The site on the target, a YprB ribonuclease H-like domain-containing protein from Pseudomonadota, posed a problem of charge and shape. Lysines and arginines, with positive tips on long, greasy stems, surrounded a few hydrophobic side chains. An antibody Fv had to fit this uneven surface while compensating any charge it took out of water.

Target: MSEKILVVDVGESIIGIQPVKFGRYIPYYGDKRVRALERLEDAGEVVTYNGNEYDIRELNKLSIRLRNTDFIMRGIHTDMRELCWPNIWGSNLRDTYKRYCSIKTEFPDTYEGSNRSDVFRTLHLWRYWKKHKEFRW

Starting Fv: VH: QVQLQESGAEVMKPGASVKISCKATGYTSGEPRMEWMKQRPGGGLEYIGEIVPTYDITYYNEKFKGKATFTADTSSNTAYMQLSSLTSEDSAVYYCARWDNDTEYWGQGTTLTVSS VL: DIELTQSPATLSVTPGDSVSLSCRASQSVDTDLHWYQQKSHEPPRLLIKYADDRESGIPSRFSGSGSGTDFTLSINSVETEDFGMYFCGQTYSNTMTFGGGTKLEIK

Structure prediction before any mutation:
Amino acid sequence: MSEKILVVDVGESIIGIQPVKFGRYIPYYGDKRVRALERLEDAGEVVTYNGNEYDIRELNKLSIRLRNTDFIMRGIHTDMRELCWPNIWGSNLRDTYKRYCSIKTEFPDTYEGSNRSDVFRTLHLWRYWKKHKEFRW
Amino acid sequence: QVQLQESGAEVMKPGASVKISCKATGYTSGEPRMEWMKQRPGGGLEYIGEIVPTYDITYYNEKFKGKATFTADTSSNTAYMQLSSLTSEDSAVYYCARWDNDTEYWGQGTTLTVSS
Amino acid sequence: DIELTQSPATLSVTPGDSVSLSCRASQSVDTDLHWYQQKSHEPPRLLIKYADDRESGIPSRFSGSGSGTDFTLSINSVETEDFGMYFCGQTYSNTMTFGGGTKLEIK
């Protein structure tokens, strides 16, 4: 099991992964998503926004389709939406990000750019939580 | 288009401390992380660690704990690395590096010479 | 720490030759292995990321392959601007490490 902490956003045809430490955003398409599944299974922590309600289920469905086996993480899953839930209005990623994070960045207005933006927002929410240990009103 | 400008070469005596700066200009990605590398004569590269200034998150290679200390000034987009208790083993070129839009940018390097 | 061993230490070639540079990891790094070029008095330049993904602006004569512990950088038809040092580096662990380098020089 790797020590890596991976931020992920799962789309219909893409898995976007950004390591918290070394590495950059990498989009996985088609059969390369098998590699994404392997990375996520080996990670020490996988970070999502709303992954308990969406991303984890979609990863399992994809794993069965591409590999004929369940998706089983060896590390922990951190769902940033659940960490924020009791303390905020509007639970979507964009609104949560605007409340707590001030870094402005823009990625291309494309399918991949939208996924990359969501991974970026999720990463910065995780960093906020690590610094402050809470989400305040 | 991102440029990383490091501070100038330094000649220091053993036991002293030095602070190397790395200023980012043209920075557009919003990725705040800055990495630091050491390259000794003979070409070997070593990762010293990194800083995420906005969140004050640092990571140090175990070999450099106690030797290197990272700080930053976000208002000037400048990261700093202080090297303490200098010895001749610290003589090297020091680089800062950063990713932007799938491209890695490196500073020009800061040559440190530690001699008696 | 994950140790990366590059071979050979030096390659002497004539422009137009094709060459392969080897990087071997002390344990699996999956595909988290990257190749850098460094010319005299310059910082390193990223050539290949994640074993086989050529960086934007890098000529197609450069290619990478491998996974796990054994990785190769290939240069088809070496050009005069290709001479210099080549390093591999890994980001699989929390502490990035680099190989000792291969010097590509004119015969």
């Amino acid at each position: 099991m790797s020590e890596k902490i991976l931020v992920v956003d799962v789309g219909e045809s893409i898995i976007g992964i950004q390591p918290v430490k070394f590495g950059r955003y990498i989009p996985y398409y088609g059969d390369k998503r098998v590699r994404a599944l392997e990375r996520l299974e080996d990670a020490g922590e996988v970070v999502t926004y709303n992954g308990n309600e969406y991303d984890i289920r979609e990863l399992n469905k994809l794993s069965i389709r591409l590999r004929n086996t369940d998706f089983i993480m060896r590390g922990i899953h951190t769902d940033m939406r659940e960490l924020c839930w009791p303390n905020i209005w509007g639970s979507n990623l964009r609104d949560t990000y605007k409340r707590y994070c001030s870094i402005k960045t823009e990625f291309p207005d494309t399918y991949e750019g939208s996924n990359r933006s969501d991974v970026f927002r999720t990463l910065h929410l995780w960093r906020y939580w690590k610094k402050h240990k809470e989400f305040r009103w | 288009q991102v440029q990383l400008q490091e501070s100038g070469a330094e000649v220091m005596k053993p036991g002293a401390s030095v602070k190397i700066s790395c200023k980012a200009t043209g920075y557009t990605s919003g990725e705040p992380r800055m990495e630091w590398m050491k390259q000794r004569p003979g070409g070997g590269l070593e990762y010293i660690g990194e800083i995420v200034p906005t969140y004050d998150i640092t990571y140090y290679n175990e070999k450099f704990k106690g030797k290197a200390t990272f700080t930053a000034d976000t208002s000037s987009n400048t990261a700093y690395m202080q090297l303490s208790s200098l010895t001749s083993e610290d003589s090297a070129v020091y680089y800062c590096a950063r990713w932007d839009n799938d491209t890695e940018y490196w500073g020009q390097g800061t040559t440190l010479t530690v001699s008696s | 720490d994950i140790e990366l061993t590059q071979s050979p230490a030096t390659l002497s070639v004539t422009p137009g030759d094709s060459v392969s540079l080897s990087c071997r990891a002390s344990q699996s790094v999956d595909t988290d292995l990257h190749w850098y070029q460094q010319k005299s008095h310059e910082p390193p330049r990223l050539l290949i990321k994640y074993a086989d993904d050529r960086e934007s602006g890098i000529p197609s004569r450069f290619s990478g392959s491998g996974s796990g512990t054994d990785f190769t950088l290939s240069i088809n038809s070496v050009e005069t601007e290709d001479f210099g040092m080549y390093f591999c580096g890994q980001t699989y662990s929390n502490t990035m490490t680099f190989g000792g380098g291969t010097k590509l020089e004119i015969k």

All structures and outcomes here were computed, and no binding was measured. Numbering is sequential along each chain. Binder residues are labelled heavy or light, and all others belong to the target.

## Design 1: CDR-H2 and CDR-L3

Heavy T54Q with light N94I/T95I was predicted to bind far more weakly than the start. Heavy Thr54 had rested on Ile103, while light Asn94 had hydrogen-bonded to Glu3 and lain against Lys21. An isoleucine side chain cannot make that bond, but the variant had no reliable pose, and no single change could be blamed.

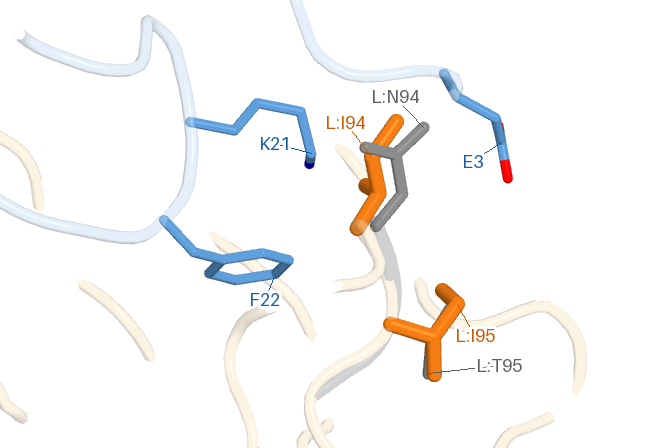
Light N94I/T95I overlaid on the earlier pose near Glu3, Lys21 and Phe22, with old side chains gray, new ones orange and target residues blue. Dashes in these pictures mark polar contacts in a single prediction; a bond that most other predictions lack is treated as absent in the text.

## Design 2: heavy position 99

With heavy W99G, predicted affinity decreased sharply, and the binder could not be placed with confidence. The tryptophan had made no consistent target contact, so direct contacts did not explain the loss. Its bulk may have supported CDR-H3.

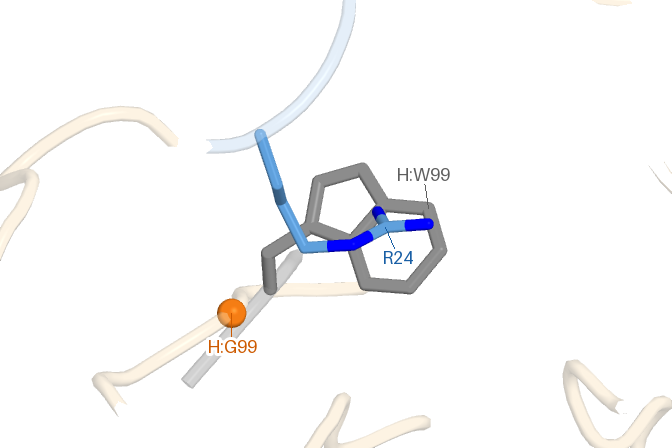
Heavy W99G beside target Arg24.

## Design 3: light position 94

Light N94D underperformed the start in silico. Aspartate cannot donate a hydrogen bond to Glu3 as asparagine can, and may have repelled it in this setting, though the pose was too uncertain to tell.

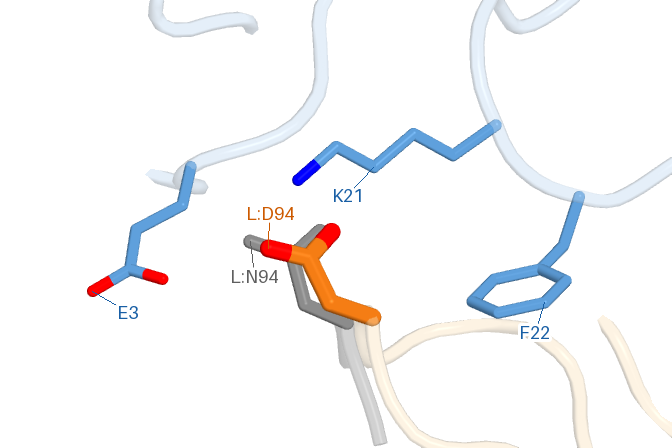
Light N94D with target Glu3, Lys21 and Phe22.

## Design 4: three loops

Heavy G30L/Y59Q plus light Y92D was predicted to weaken binding. Heavy Gly30 had grazed Ile103 and Phe120, heavy Tyr59 had leaned on Lys21, and light Tyr92 had hydrogen-bonded to Asp42. Crowding by leucine or repulsion from Asp42 was plausible, but no dependable pose emerged.

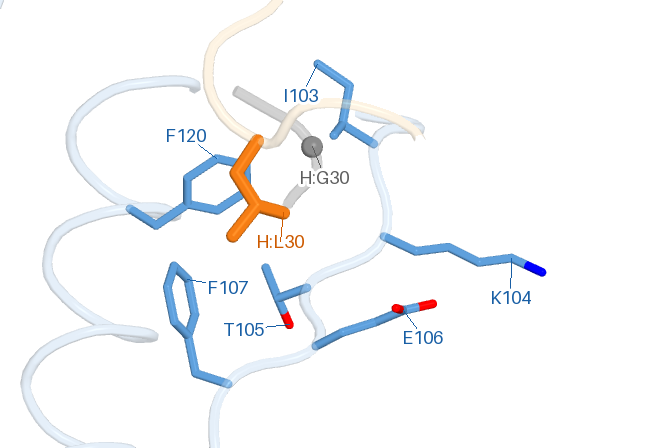
Heavy G30L near target Ile103 to Phe107 and Phe120.

## Design 5: CDR-H1 and CDR-H2

Heavy Y27D/E31D/I57L outperformed the start in silico and became the current lead. Heavy Asp31 kept the salt bridge to Arg127, while heavy Leu57 reached beyond Arg127 to Lys130 and Lys131, whose stems suit a hydrophobic neighbour. Heavy position 27 made no lasting contact either way. Elsewhere, heavy Asp56 gained a salt bridge to Lys131, and heavy Arg33 lost its bond to the Lys21 backbone. Better coverage of the basic helix may have helped, but the changes were not tested separately.

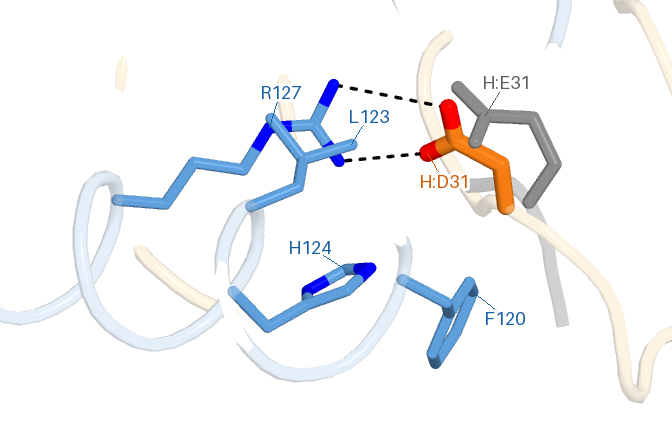
Heavy E31D with target Phe120, Leu123, His124 and Arg127.

## Design 6: light position 32

Light D32S decreased predicted affinity relative to the current lead. The aspartate had formed a salt bridge with Lys4, which the short, neutral serine scarcely reached. Losing that charge pair was the likely cost.

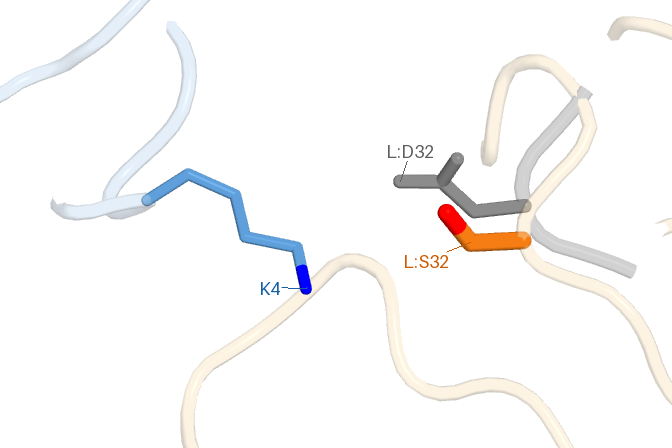
Light D32S beside target Lys4.

## Design 7: CDR-H2 and CDR-H3

Heavy T54N/Y59I/T103D underperformed by a wide margin in silico. Heavy Thr54 had touched Ile103, heavy Tyr59 had only brushed Lys21, and heavy Thr103 had no regular partner. These modest contacts did not explain the drop, and the new pose was unresolved.

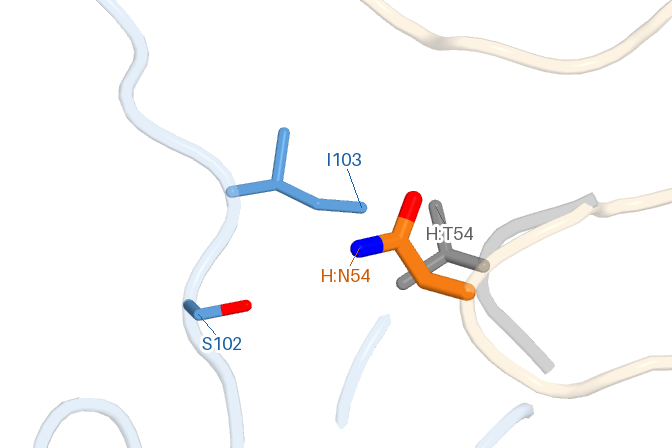
Heavy T54N near target Ser102 and Ile103.

## Design 8: two tyrosines and an aspartate

Heavy Y55G/D102G with light Y50R was predicted to bind much more weakly. Heavy Tyr55 had nestled among Ile103, His124, Arg127, Tyr128 and Lys131. Heavy Asp102 had paired with Arg24 and Arg116, and light Tyr50 had hydrogen-bonded to the Phe22 backbone. No trustworthy pose remained, perhaps because the changes together removed packing and salt bridges while adding positive charge.

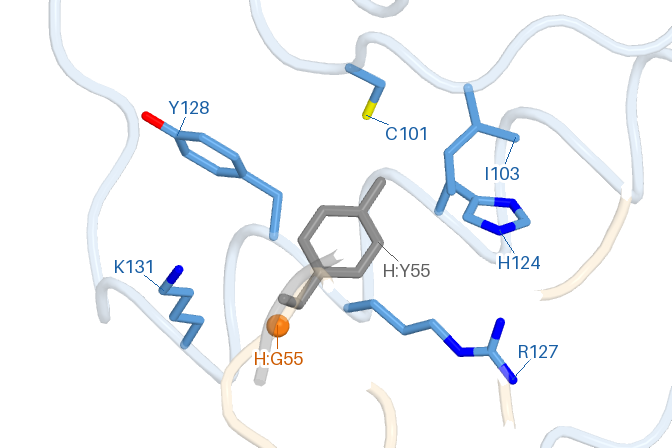
Heavy Y55G among target Ile103, His124, Arg127, Tyr128 and Lys131.

## Design 9: CDR-H2, CDR-L2 and CDR-L3

Heavy P53I with light E55M/N94D increased predicted affinity, and all three changes were carried forward. Neither heavy position 53 nor light position 55 held a target contact before or after. Light Asp94 gave up hydrogen bonds to Glu3 and Lys21 and sat near the like charge of Glu3.

The new contacts lay elsewhere: heavy Ser29 bonded backbone to backbone with Lys104, heavy Asp31 met Phe120, and heavy Arg33 bonded to the Gly23 backbone. Others, including heavy Thr54 on Ile103, disappeared. Replacing proline may have let the loops resettle. Light N94D alone had underperformed in design 3, so its effect either depended on context or was outweighed here.

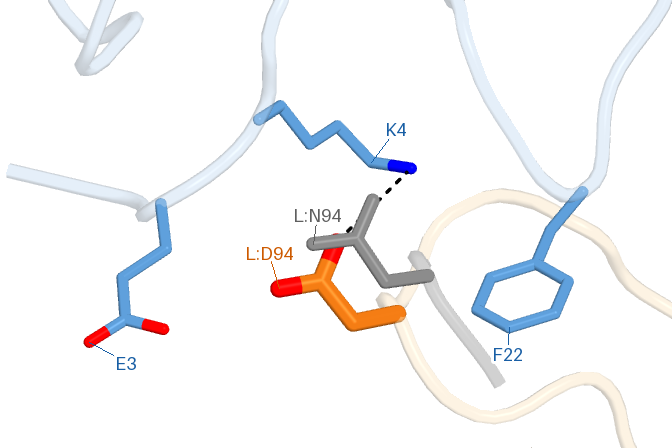
Light N94D near target Glu3, Lys4 and Phe22, with the old binder overlaid on the new pose.

## Design 10: light position 92

Light Y92H was predicted to strengthen binding, making this the current lead. Both rings only skimmed Lys4, and neighbouring light Thr91 lost its packing against Phe22. The contacts offered no explanation for the gain.

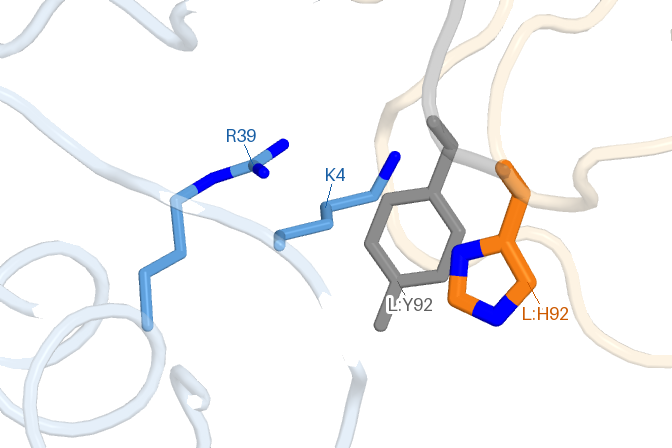
Light Y92H with target Lys4 and Arg39.

## Design 11: CDR-H3, CDR-L1 and CDR-L3

Heavy W99L plus light D32E/T91D underperformed the current lead in silico. Light Glu32 preserved the salt bridge that aspartate had by then formed with Arg39, and light Asp91 added one to Arg24. However, heavy Leu99 hardly reached Arg24, against which tryptophan had packed. The pose shifted, separating heavy Glu35 from Arg24 and breaking the bond from heavy Ser29 to Lys104. These losses apparently outweighed the new contacts.

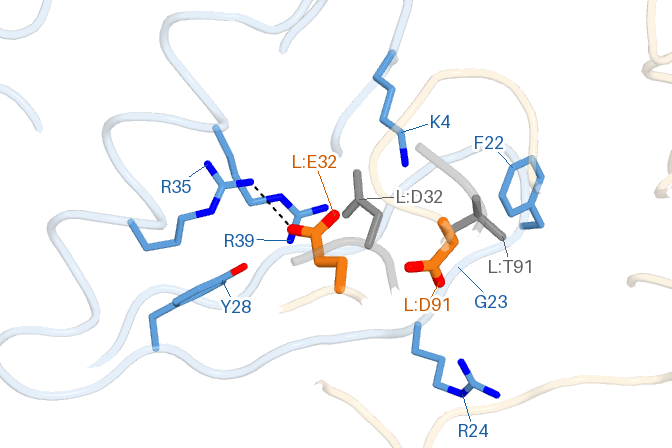
Light D32E/T91D with target Lys4, Phe22, Arg24 and Arg39.

## Design 12: three larger side chains

Predicted affinity decreased steeply with heavy L57Y/D102W and light T91I. Heavy Leu57 had lain along Arg127 and Lys130, heavy Asp102 had paired with Arg116, and the light Thr91 backbone had bonded to Lys4. Extra bulk or the missing acid could have been responsible, but the modelled placement was unreliable.

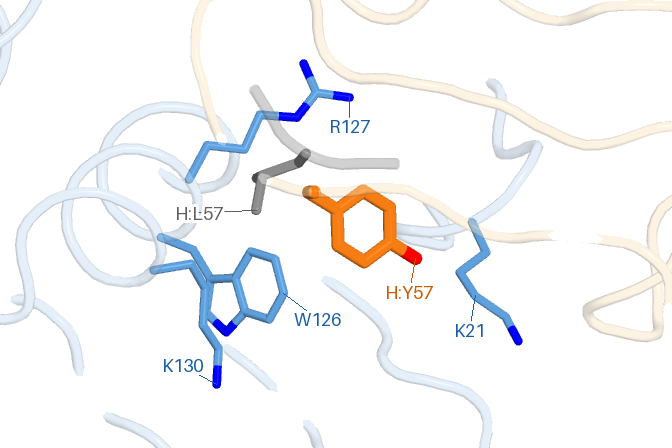
Heavy L57Y overlaid on the earlier pose near target Lys21, Trp126, Arg127 and Lys130.

## Design 13: CDR-H3 and CDR-L2

Heavy D100G/D102A with light Y50R was predicted to weaken binding greatly. The heavy changes removed a hydrogen bond to Thr105 and the salt bridge to Arg116. Light Arg50 still touched Ile26 but no longer Arg24. All three changes made the binder more positive, which probably suited this basic site poorly.

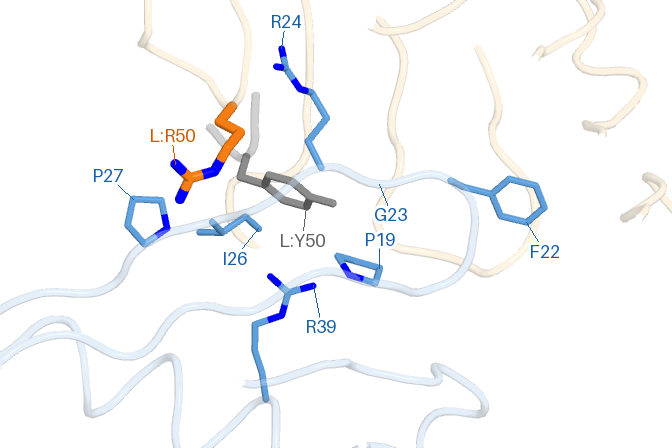
Light Y50R with target Phe22, Arg24, Ile26 and Arg39.

## Design 14: light position 94 again

Light D94Q alone was predicted to bind far more weakly. In the current lead, light Asp94 had come to form a salt bridge with Lys21, which neutral glutamine could not replace. The variant's pose was uncertain, but the result suggested that the acid was valuable once it faced Lys21 rather than Glu3.

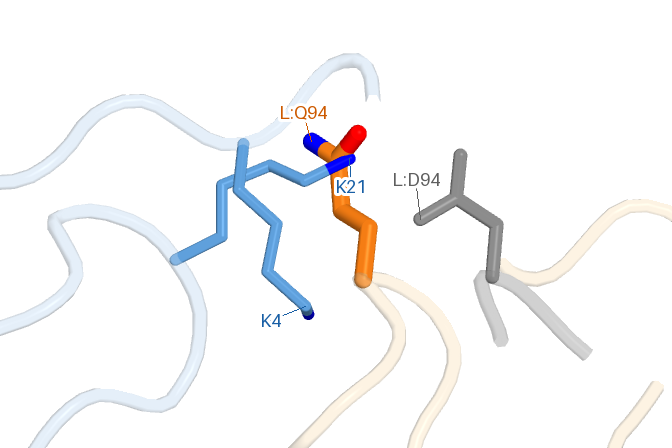
Light D94Q overlaid on the earlier pose near target Lys4 and Lys21.

## Design 15: three changes of charge

Heavy V52D/Y59R/D100S underperformed severely in silico. Heavy Val52 had packed against Arg127, heavy Tyr59 had covered Val20, Lys21 and Phe22, and heavy Asp100 had bonded to Thr105. Charged side chains may have been poor substitutes at the packing positions, though no firm pose was available to show it.

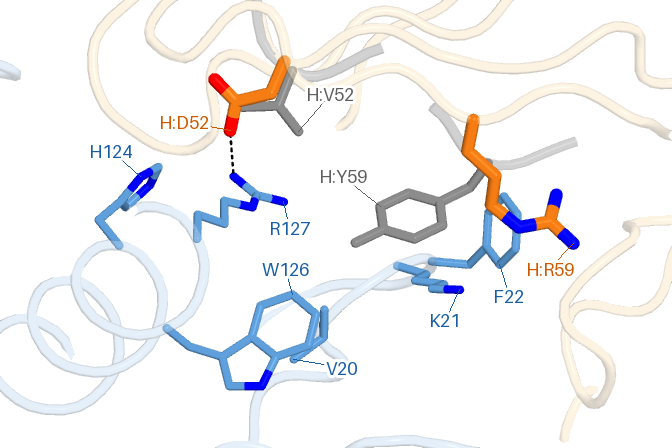
Heavy V52D/Y59R with target Val20, Lys21, Phe22 and Arg127.

## What the target wanted

Design 10 was the best overall and was predicted to bind far more tightly than the start, with a confidently modelled interface. It carried heavy Y27D/E31D/P53I/I57L and light E55M/Y92H/N94D.

Final Fv: VH: QVQLQESGAEVMKPGASVKISCKATGDTSGDPRMEWMKQRPGGGLEYIGEIVITYDLTYYNEKFKGKATFTADTSSNTAYMQLSSLTSEDSAVYYCARWDNDTEYWGQGTTLTVSS VL: DIELTQSPATLSVTPGDSVSLSCRASQSVDTDLHWYQQKSHEPPRLLIKYADDRMSGIPSRFSGSGSGTDFTLSINSVETEDFGMYFCGQTHSDTMTFGGGTKLEIK

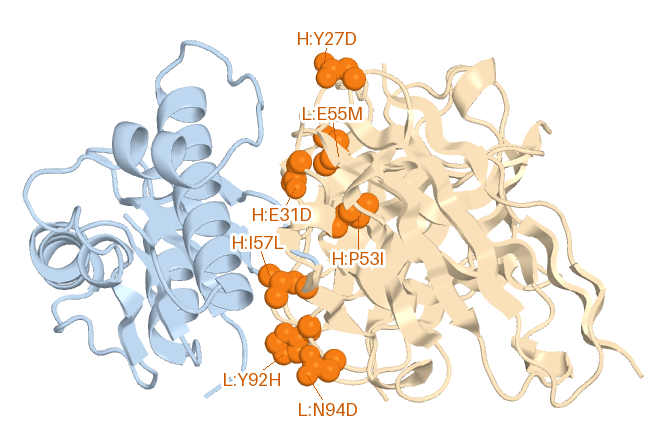
The final complex, with the target pale blue, the binder pale orange and side chains that differ from the start as orange spheres.

The predictions favored acids placed opposite particular basic residues: heavy Asp31 at Arg127, heavy Glu35 at Arg24, heavy Asp102 at Arg116, light Asp32 at Arg39, light Asp52 at Lys32 and light Asp94 at Lys21. They also favored aromatic and aliphatic packing, with heavy Val52, Tyr55 and Leu57 along the Arg127 helix, heavy Trp99 and light Tyr50 against Arg24, and heavy Tyr47, heavy Tyr59 and light Met96 around Phe22.

Single changes supported heavy Trp99 and light Asp32, His92 and Asp94, while the rest were inferred from contacts or combined changes. The predictions argued against shrinking the packed aromatics, removing paired acids or adding positive charge. Extra acids were no guarantee of tighter predicted binding, and seemed to serve best where they met a basic partner without disturbing the surrounding fit.